User: The target is a Dabb family protein from Bacillota.

Target sequence: MIKHIVFWRMKPEANGNDMHTNIKIAAEKLDEVAKQFPKLRSITHHTCIFSGAHYWDYVEEMEFDDLDALKEWAAFPPHKALHDFVESIRTERAAVDYEF

Starting antibody Fv, numbered sequentially along each chain: VH: QVQLVQSGAEMKKPGASVKVSCKASGYTFTDNYIHWVRQAPGQGLEWMGWIYPKSGNANYAQKFQDWVTMTRDTSINTAYMELRLRSDDTAVYYCARIDIPRSRGSFDDWGQGTLVTVSS VL: DIQMTQSPSFLSASVGDRVTITCRASQGIFDLLAWYQQKPGKAPKLLIYAADNLERGVPSRFGGSGSGTEFTLTISSLQPEDFATYYCQQGLIEPYTFGPGTKVEIK

In silico complex, binder last:
């Protein structure tokens, strides 16, 4: 199995929305896209309870059957639309992918 | 009950500036972004940018970045759009608001529009 | 930038006709698509938000559908007061962009 963990730092405002609203949109669309992708085994997403230079704002955790499933997810067109949205609202991205 | 009331029509020459006002009522002015959208005669709609009245922060479409300034006065619930005019800036200028919980990027409320005519 | 197109550019129809207008986005926008009606000398009026949600006070003869890149506005029985120009607009990513409009004329 593959664990895919992504951390985001967000713009305080983007697309005429504050950060809270943009994270809500991203989370809702992630849940919608995940329902369309059966090779995604599990998904969670959370907002950080703290702010500051050492904290990230938002985290997504996903589990895939294997590396091929992760590659299919990356190419999945509804995920592309989500990726484009998140790129418009974020300042930084960090990711950890590991096998377990 | 939301109303956005704009200042009256203006006639200007190229190189002058215009400052259009948008007075908001029927909601908490500092809670929502005010957007500006323009429409040249016989043409479609063009998004110009927004201001967030709570912070005073503004974001402009790249086309307008060097030409427009958006401000507000929270004591009178009024947003302003100031534009340094070129000859092709004749248009109706609208302010608009998104009711974010319901509208999801859609402009629910519009001002009546302000015609700005640029003539040499 | 996300480009929006509309078809047709204009149409003429009779009172009572079913009218369909299409809107296409250059990339996926989920359901974040609005439809507006604009009459001469007036501000745009929101008809449909989030692709298929009817705005308050809008007659039930208006309906929206679609997701991703292709969307439709339908007027099930055209009325004389529906003479107007109709615009689609994506609300996902700045710059917010509008379709070029569809002018509907009543015969």
């Amino acid at each position: 199995m593959i664990k895919h963990i992504v951390f985001w730092r967000m713009k305080p405002e983007a697309n005429g929305n504050d950060m809270h609203t943009n994270i809500k949109i991203a989370a809702e669309k992630l849940d919608e896209v995940a329902k369309q992708f059966p090779k995604l085994r599990s998904i969670t997403h959370h907002t950080c309870i703290f702010s500051g230079a050492h904290y990230w704002d938002y985290v997504e955790e996903m589990e895939f059957d294997d590396l091929d499933a992760l590659k299919e997810w990356a190419a999945f067109p509804p995920h592309k639309a989500l990726h484009d949205f998140v790129e418009s609202i974020r300042t930084e991205r960090a990711a950890v992918d590991y096998e377990f | 009950q939301v109303q956005l009331v704009q200042s009256g029509a203006e006639m200007k020459k190229p190189g002058a500036s215009v400052k259009v006002s948008c007075k908001a009522s029927g909601y908490t002015f500092t809670d929502n972004y005010i957007h500006w959208v323009r429409q040249a005669p016989g043409q479609g709609l063009e998004w110009m940018g927004w201001i967030y009245p709570k912070s005073g922060n503004a974001n402009y479409a790249q086309k307008f970045q060097d030409w427009v300034t958006m401000t507000r006065d929270t004591s009178i619930n009024t947003a302003y759009m100031e534009l340094r005019l070129r000859s092709d800036d004749t248009a109706v200028y609208y302010c608009a608001r998104i009711d974010i919980p319901r509208s999801r990027g859609s402009f629910d409320d519009w001002g009546q529009g302000t015609l700005v005519t640029v003539s040499s | 930038d996300i480009q929006m197109t509309q078809s047709p550019s204009f149409l003429s129809a009779s009172v009572g006709d079913r009218v369909t207008i299409t809107c296409r986005a250059s990339q996926g926008i989920f359901d974040l698509l609005a439809w507006y009606q604009q009459k001469p000398g007036k501000a745009p009026k929101l008809l449909i938000y989030a692709a298929d949600n009817l705005e308050r006070g809008v007659p039930s003869r208006f309906g929206g559908s679609g997701s991703g890149t292709e969307f439709t506005l339908t007027i099930s029985s055209l009325q004389p007061e529906d003479f107007a120009t109709y615009y689609c607009q994506q609300g996902l990513i700045e710059p917010y962009t509008f379709g070029p409009g569809t002018k509907v004329e009543i015969k």

Expert: Every structure here, and every gain, loss or lack of change in binding, comes from computation rather than measurement.

User: With the starting design as the reference, what do VH H35T and N57Y do?

Expert: VH H35 only grazes target G16, while VH N57 hydrogen-bonds to target E13. The pair is predicted to weaken binding sharply, and no reliable pose emerges. A bulky tyrosine may disrupt the bond to E13, though the H35 mutation could matter as much.

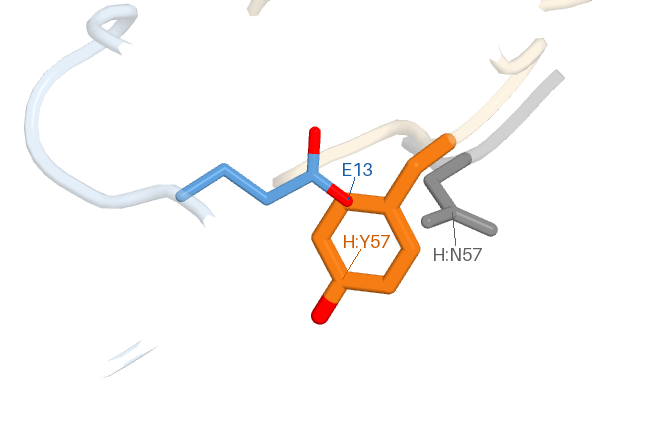
VH N57Y overlaid on the reference pose near target E13, with the old side chain gray, the new one orange and target residues blue. Only one of the repeated predictions is pictured each time, with dashes for its possible hydrogen bonds; the text goes by what most predictions agree on, which may be fewer bonds.

User: What about VL F30S with Y96D?

Expert: VL F30 rests against target K29, V33, A81 and L82, and VL Y96 hydrogen-bonds to the backbone of target N15. This design is predicted to diminish binding greatly, leaving its placement uncertain. Serine probably cannot cover that largely hydrophobic patch, and aspartate may be too short to reach N15.

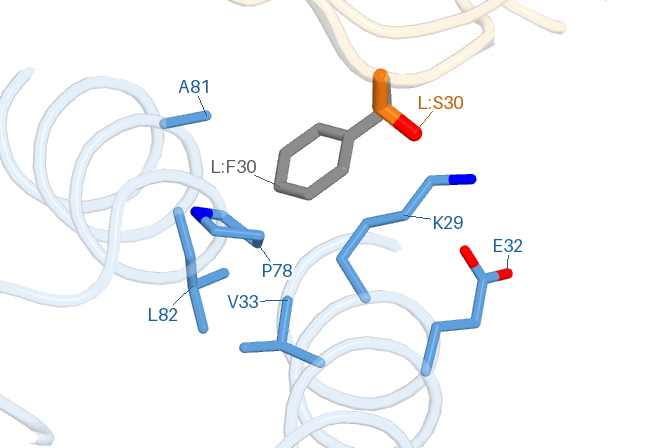
VL F30S overlaid on the reference pose near target K29, V33, A81 and L82.

User: And VL F30S with VH H35A?

Expert: These replace the same ring and the histidine that skims target G16. Together they are predicted to weaken binding severely, again without a dependable pose. Loss of the F30 ring is a plausible shared cause, but neither mutation is tested alone.

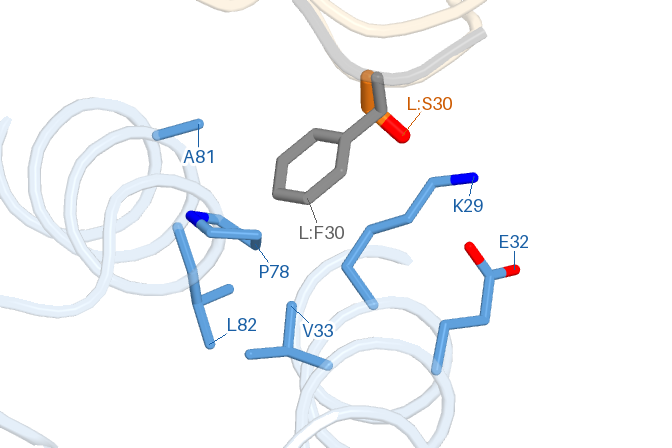
VL F30S laid onto the reference pose beside target K29, V33, A81 and L82.

User: How do VL L32F and L92F fare?

Expert: VL L32 has no consistent target contact, and VL L92 sits against target F85. The two are predicted to strengthen binding, making this design the reference. VL F32 now meets target I25 and K29, and VL F92 touches A81 as well as F85, although VH I100 loses target T21. The larger rings seem to fill space against the target's helices.

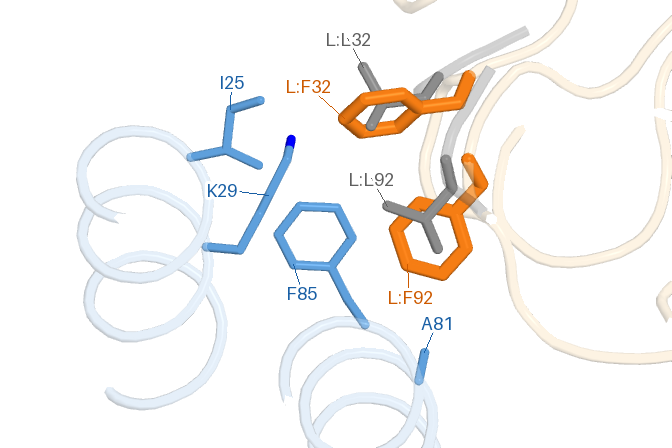
VL L32F and L92F with target I25, K29, A81 and F85.

User: What happens with VH Y33N and W50S?

Expert: VH Y33 hydrogen-bonds to target E13 and lies against E13, G16 and N17, while VH W50 covers E13 and G16. Replacing both is predicted to diminish binding drastically, and the model settles on no clear pose. Small polar side chains likely remove the broad surface that supports this target loop.

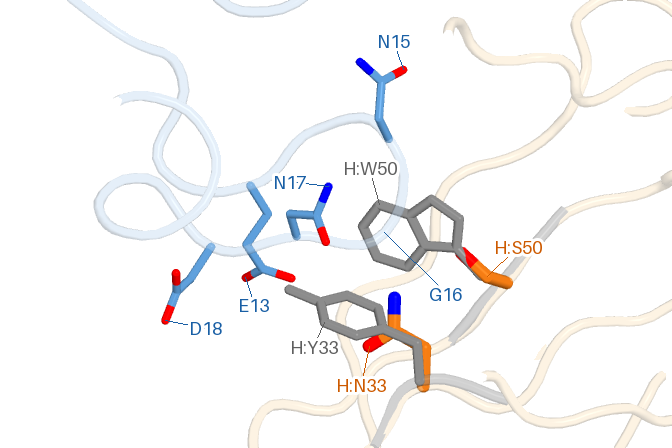
VH Y33N and W50S overlaid on the reference pose near target E13, G16 and N17.

User: And VL I93L plus E94N?

Expert: VL I93 nestles against target D84, F85 and S88. VL E94 touches target N15 and hydrogen-bonds with N15 and G16. Though modest chemically, the mutations are predicted to weaken binding greatly, with no trustworthy pose. Either leucine's different branching or the lost negative charge could be responsible.

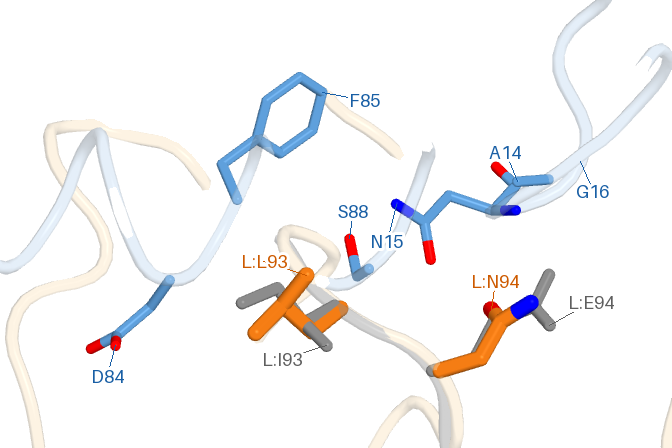
VL I93L and E94N overlaid on the reference pose near target N15, G16, D84, F85 and S88.

User: What does VL F32V do alone?

Expert: The VL F32 ring leans on target I25 and K29. Valine is predicted to diminish binding. It makes no lasting target contact, and the VH contacts shift, with S55 replacing Y33 in a hydrogen bond to target E13 and R104 reaching target I25. Like the original leucine, valine appears too small to bridge the gap.

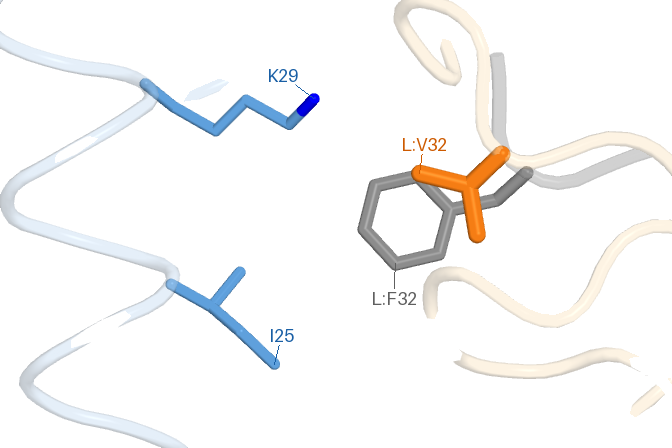
VL F32V with target I25 and K29.

User: What about VL E94D?

Expert: VL E94 contacts target N15 and hydrogen-bonds to the backbone of both N15 and G16. Shortening it is predicted to boost binding, so this becomes the reference. Aspartate keeps the N15 contacts but drops the G16 bond. VH W50 gains target A14, VH Y52 reaches target E13, and VH S55 takes over the E13 hydrogen bond from VH Y33. The shorter acid may let the loop settle better against VH.

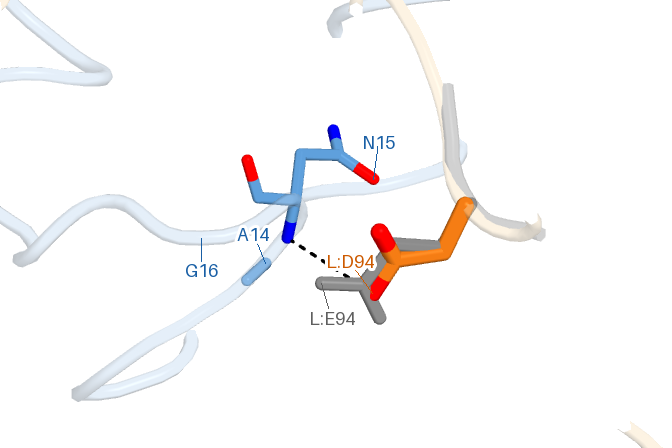
VL E94D with target A14, N15 and G16.

User: How about VL F92Y and I93R?

Expert: VL F92 contacts target A81 and F85, and VL I93 contacts target D84, F85 and S88. The combination is predicted to weaken binding markedly and yields no convincing pose. Although arginine could in principle pair with D84, adding a charge and a hydroxyl probably spoils the nonpolar fit around F85.

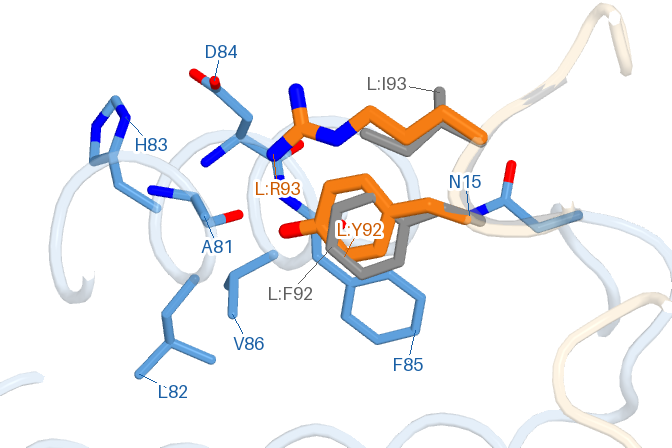
VL F92Y and I93R overlaid on the reference pose near target A81, D84 and F85.

User: And VL F92W by itself?

Expert: This enlarges the ring that lies on target A81 and F85. It is predicted to diminish binding. Tryptophan touches target I25 and F85 and hydrogen-bonds to the A81 backbone. VH Y33 regains its bond to target E13, but VH W50 loses target A14 and VH N57 no longer rests against E13. The extra bulk may nudge the antibody away from its best fit.

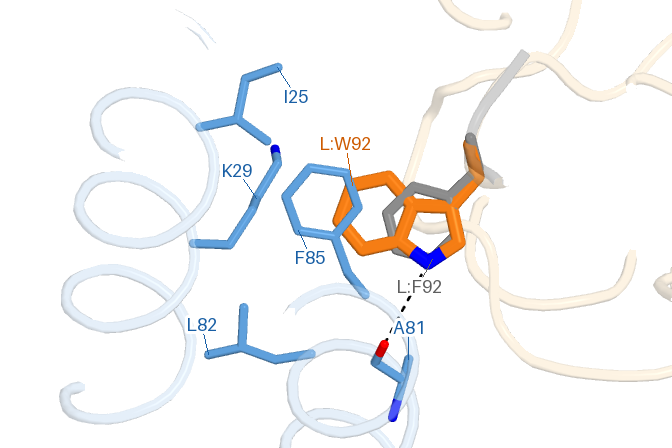
VL F92W with target I25, A81 and F85.

User: What comes of VL Q27L with G28S?

Expert: VL Q27 hydrogen-bonds to target D84, and VL G28 just brushes target A81. This design is predicted to weaken binding. Leucine only skims D84, and serine adds little at A81. VL F32 picks up target K29, while VL F92 loses A81. The missing hydrogen bond is a likely cost, since leucine has no polar group to offer the aspartate.

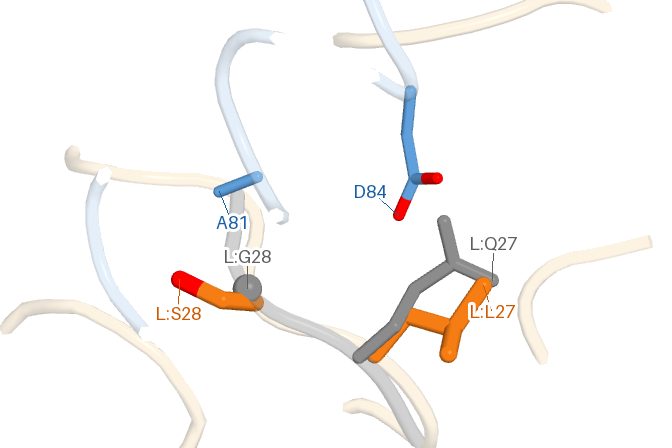
VL Q27L and G28S with target A81 and D84.

User: And VL D94Q with Y96L?

Expert: VL D94 and Y96 both touch target N15 and hydrogen-bond to its backbone. Mutating them together is predicted to diminish binding steeply, and no pose can be trusted. Glutamine is longer and uncharged, and leucine lacks the hydroxyl, so the hold on N15 probably suffers from both sides.

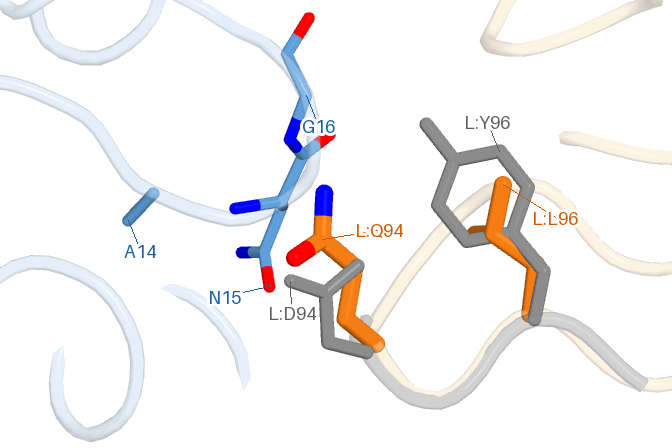
VL D94Q and Y96L overlaid on the reference pose near target A14, N15 and G16.

User: What about VL D31R and F92Y?

Expert: VL D31 forms a salt bridge with target K29, and VL F92 sits on target A81 and F85. These mutations are predicted to weaken binding heavily, leaving the pose unresolved. Arginine would turn attraction to K29 into repulsion. The tyrosine may also contribute, since both designs carrying it fare badly.

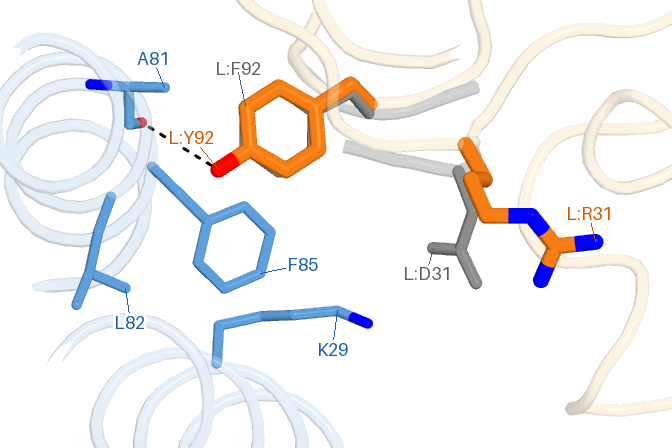
VL D31R and F92Y with target K29, A81, L82 and F85.

User: How does VH Y33D with VL F32H turn out?

Expert: VH Y33 lies against target G16 and N17 and hydrogen-bonds to the backbone of N17 and D18. VL F32 touches target I25. The pair is predicted to diminish binding substantially, with no well-defined pose. Aspartate would remove a ring and bring negative charge near target E13 and D18, while histidine is probably a poorer partner for nonpolar I25.

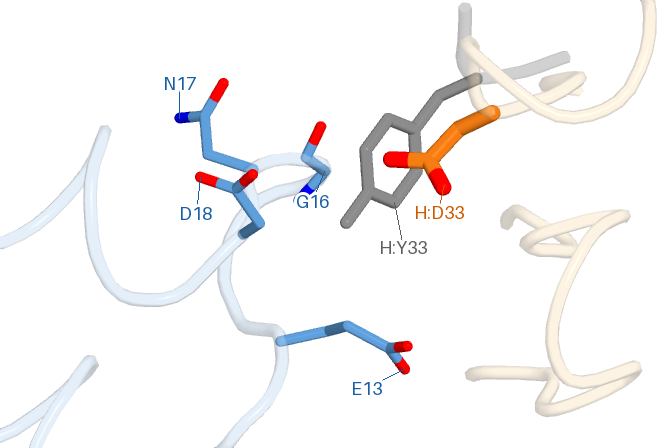
VH Y33D with target E13, G16, N17 and D18.

User: And VH Y33F with VL E55Q?

Expert: VH Y33 has those same contacts with target G16, N17 and D18, whereas VL E55 makes no regular target contact. This design is predicted to strengthen binding and becomes the reference. VH F33 lies against target E13, G16 and N17 without the hydrogen bonds, suggesting that the ring matters more than its hydroxyl. VL Q55 stays clear of the target, but an indirect effect is possible, so neither mutation gets sole credit.

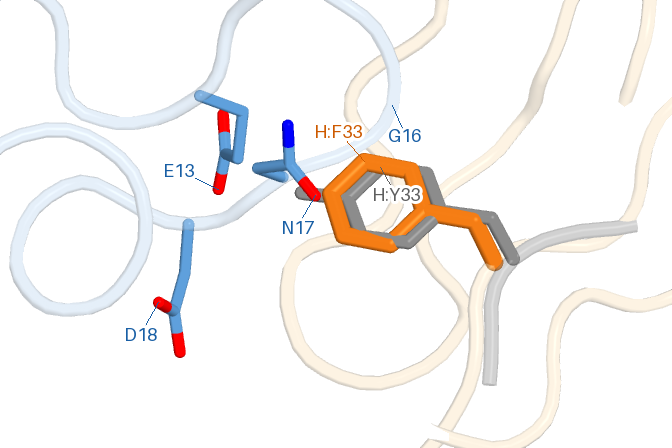
VH Y33F with target E13, G16, N17 and D18.

User: What do VH W50N and VL D31W do?

Expert: VH W50 spans target E13, A14 and G16, and VL D31 pairs with target K29. The mutations are predicted to weaken binding dramatically, and the antibody has no credible placement. Giving up both a broad ring and a salt bridge likely loosens two separate parts of the interface.

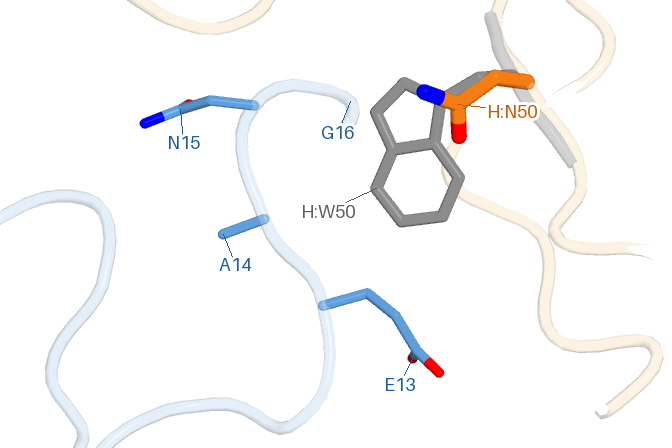
VH W50N overlaid on the reference pose near target E13, A14, N15 and G16.

User: What about VL G28L and Y96G?

Expert: VL G28 hardly contacts target A81, while VL Y96 touches target N15 and hydrogen-bonds to its backbone. Together they are predicted to diminish binding. Leucine reaches target P77, P78 and A81, and VL F32 gains target K29, but glycine has no stable contact and VL Q27 loses its bond to target D84. The added nonpolar contact apparently cannot repay those losses.

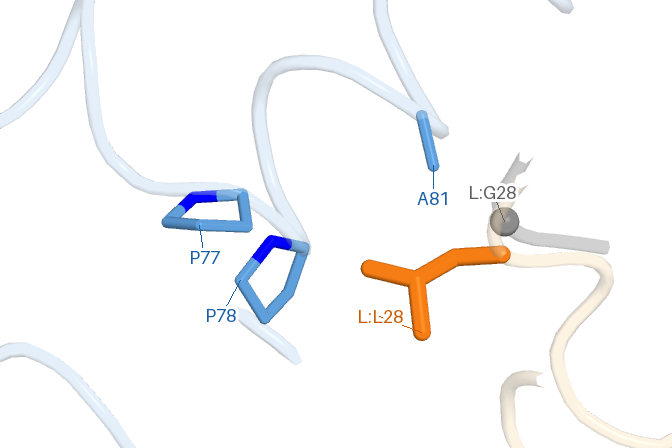
VL G28L with target P77, P78 and A81.

User: And VL D94S?

Expert: VL D94 rests against target N15 and hydrogen-bonds to it through both its side chain and its backbone. Serine is predicted to weaken binding. Only the bond from its own backbone survives. Since aspartate also outperforms glutamate, this position seems to suit a carboxylate on a short side chain.

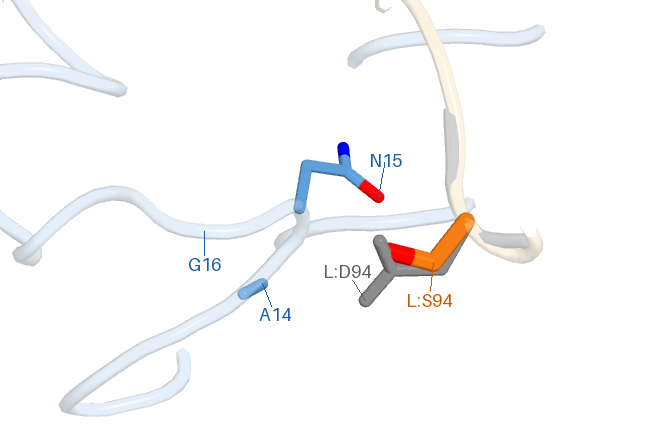
VL D94S with target A14, N15 and G16.

User: Which design is best overall, and what does this target want from a binder?

Expert: The best design carries VH Y33F and VL L32F, E55Q, L92F and E94D. It is predicted to strengthen binding greatly over the start, with a confidently modelled interface.

Its sequence is: VH: QVQLVQSGAEMKKPGASVKVSCKASGYTFTDNFIHWVRQAPGQGLEWMGWIYPKSGNANYAQKFQDWVTMTRDTSINTAYMELRLRSDDTAVYYCARIDIPRSRGSFDDWGQGTLVTVSS VL: DIQMTQSPSFLSASVGDRVTITCRASQGIFDFLAWYQQKPGKAPKLLIYAADNLQRGVPSRFGGSGSGTEFTLTISSLQPEDFATYYCQQGFIDPYTFGPGTKVEIK

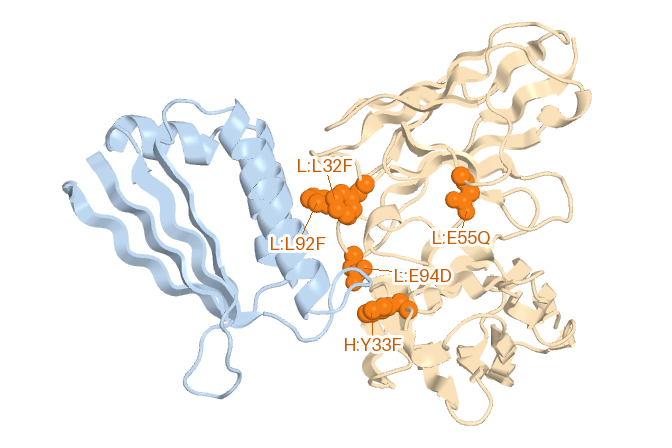
The final complex, with the target pale blue, the binder pale orange and side chains that differ from the start shown as orange spheres.

Against the target's helices, the predictions favor nonpolar side chains of the right size: VL F30 on K29, V33, A81 and L82, VL F32 on I25, and VL F92 and I93 around F85. Polar partners border this patch, with VL D31 pairing with target K29, VH R104 with target E28, and VL Q27 with target D84.

At the target loop from E13 to N17, they favor aromatic rings at VH 33 and 50, a short acid at VL 94 and tyrosine at VL 96, the latter two holding N15. VH S55 and N57 supply hydrogen bonds to target E13.

The predictions argue against valine at VL 32, tryptophan at VL 92 and serine at VL 94. With less certainty, because those mutations come in pairs, they also discourage shrinking the other interface rings, putting positive charge opposite target K29, adding polar groups around target F85 and giving up the hydrogen bond to target D84.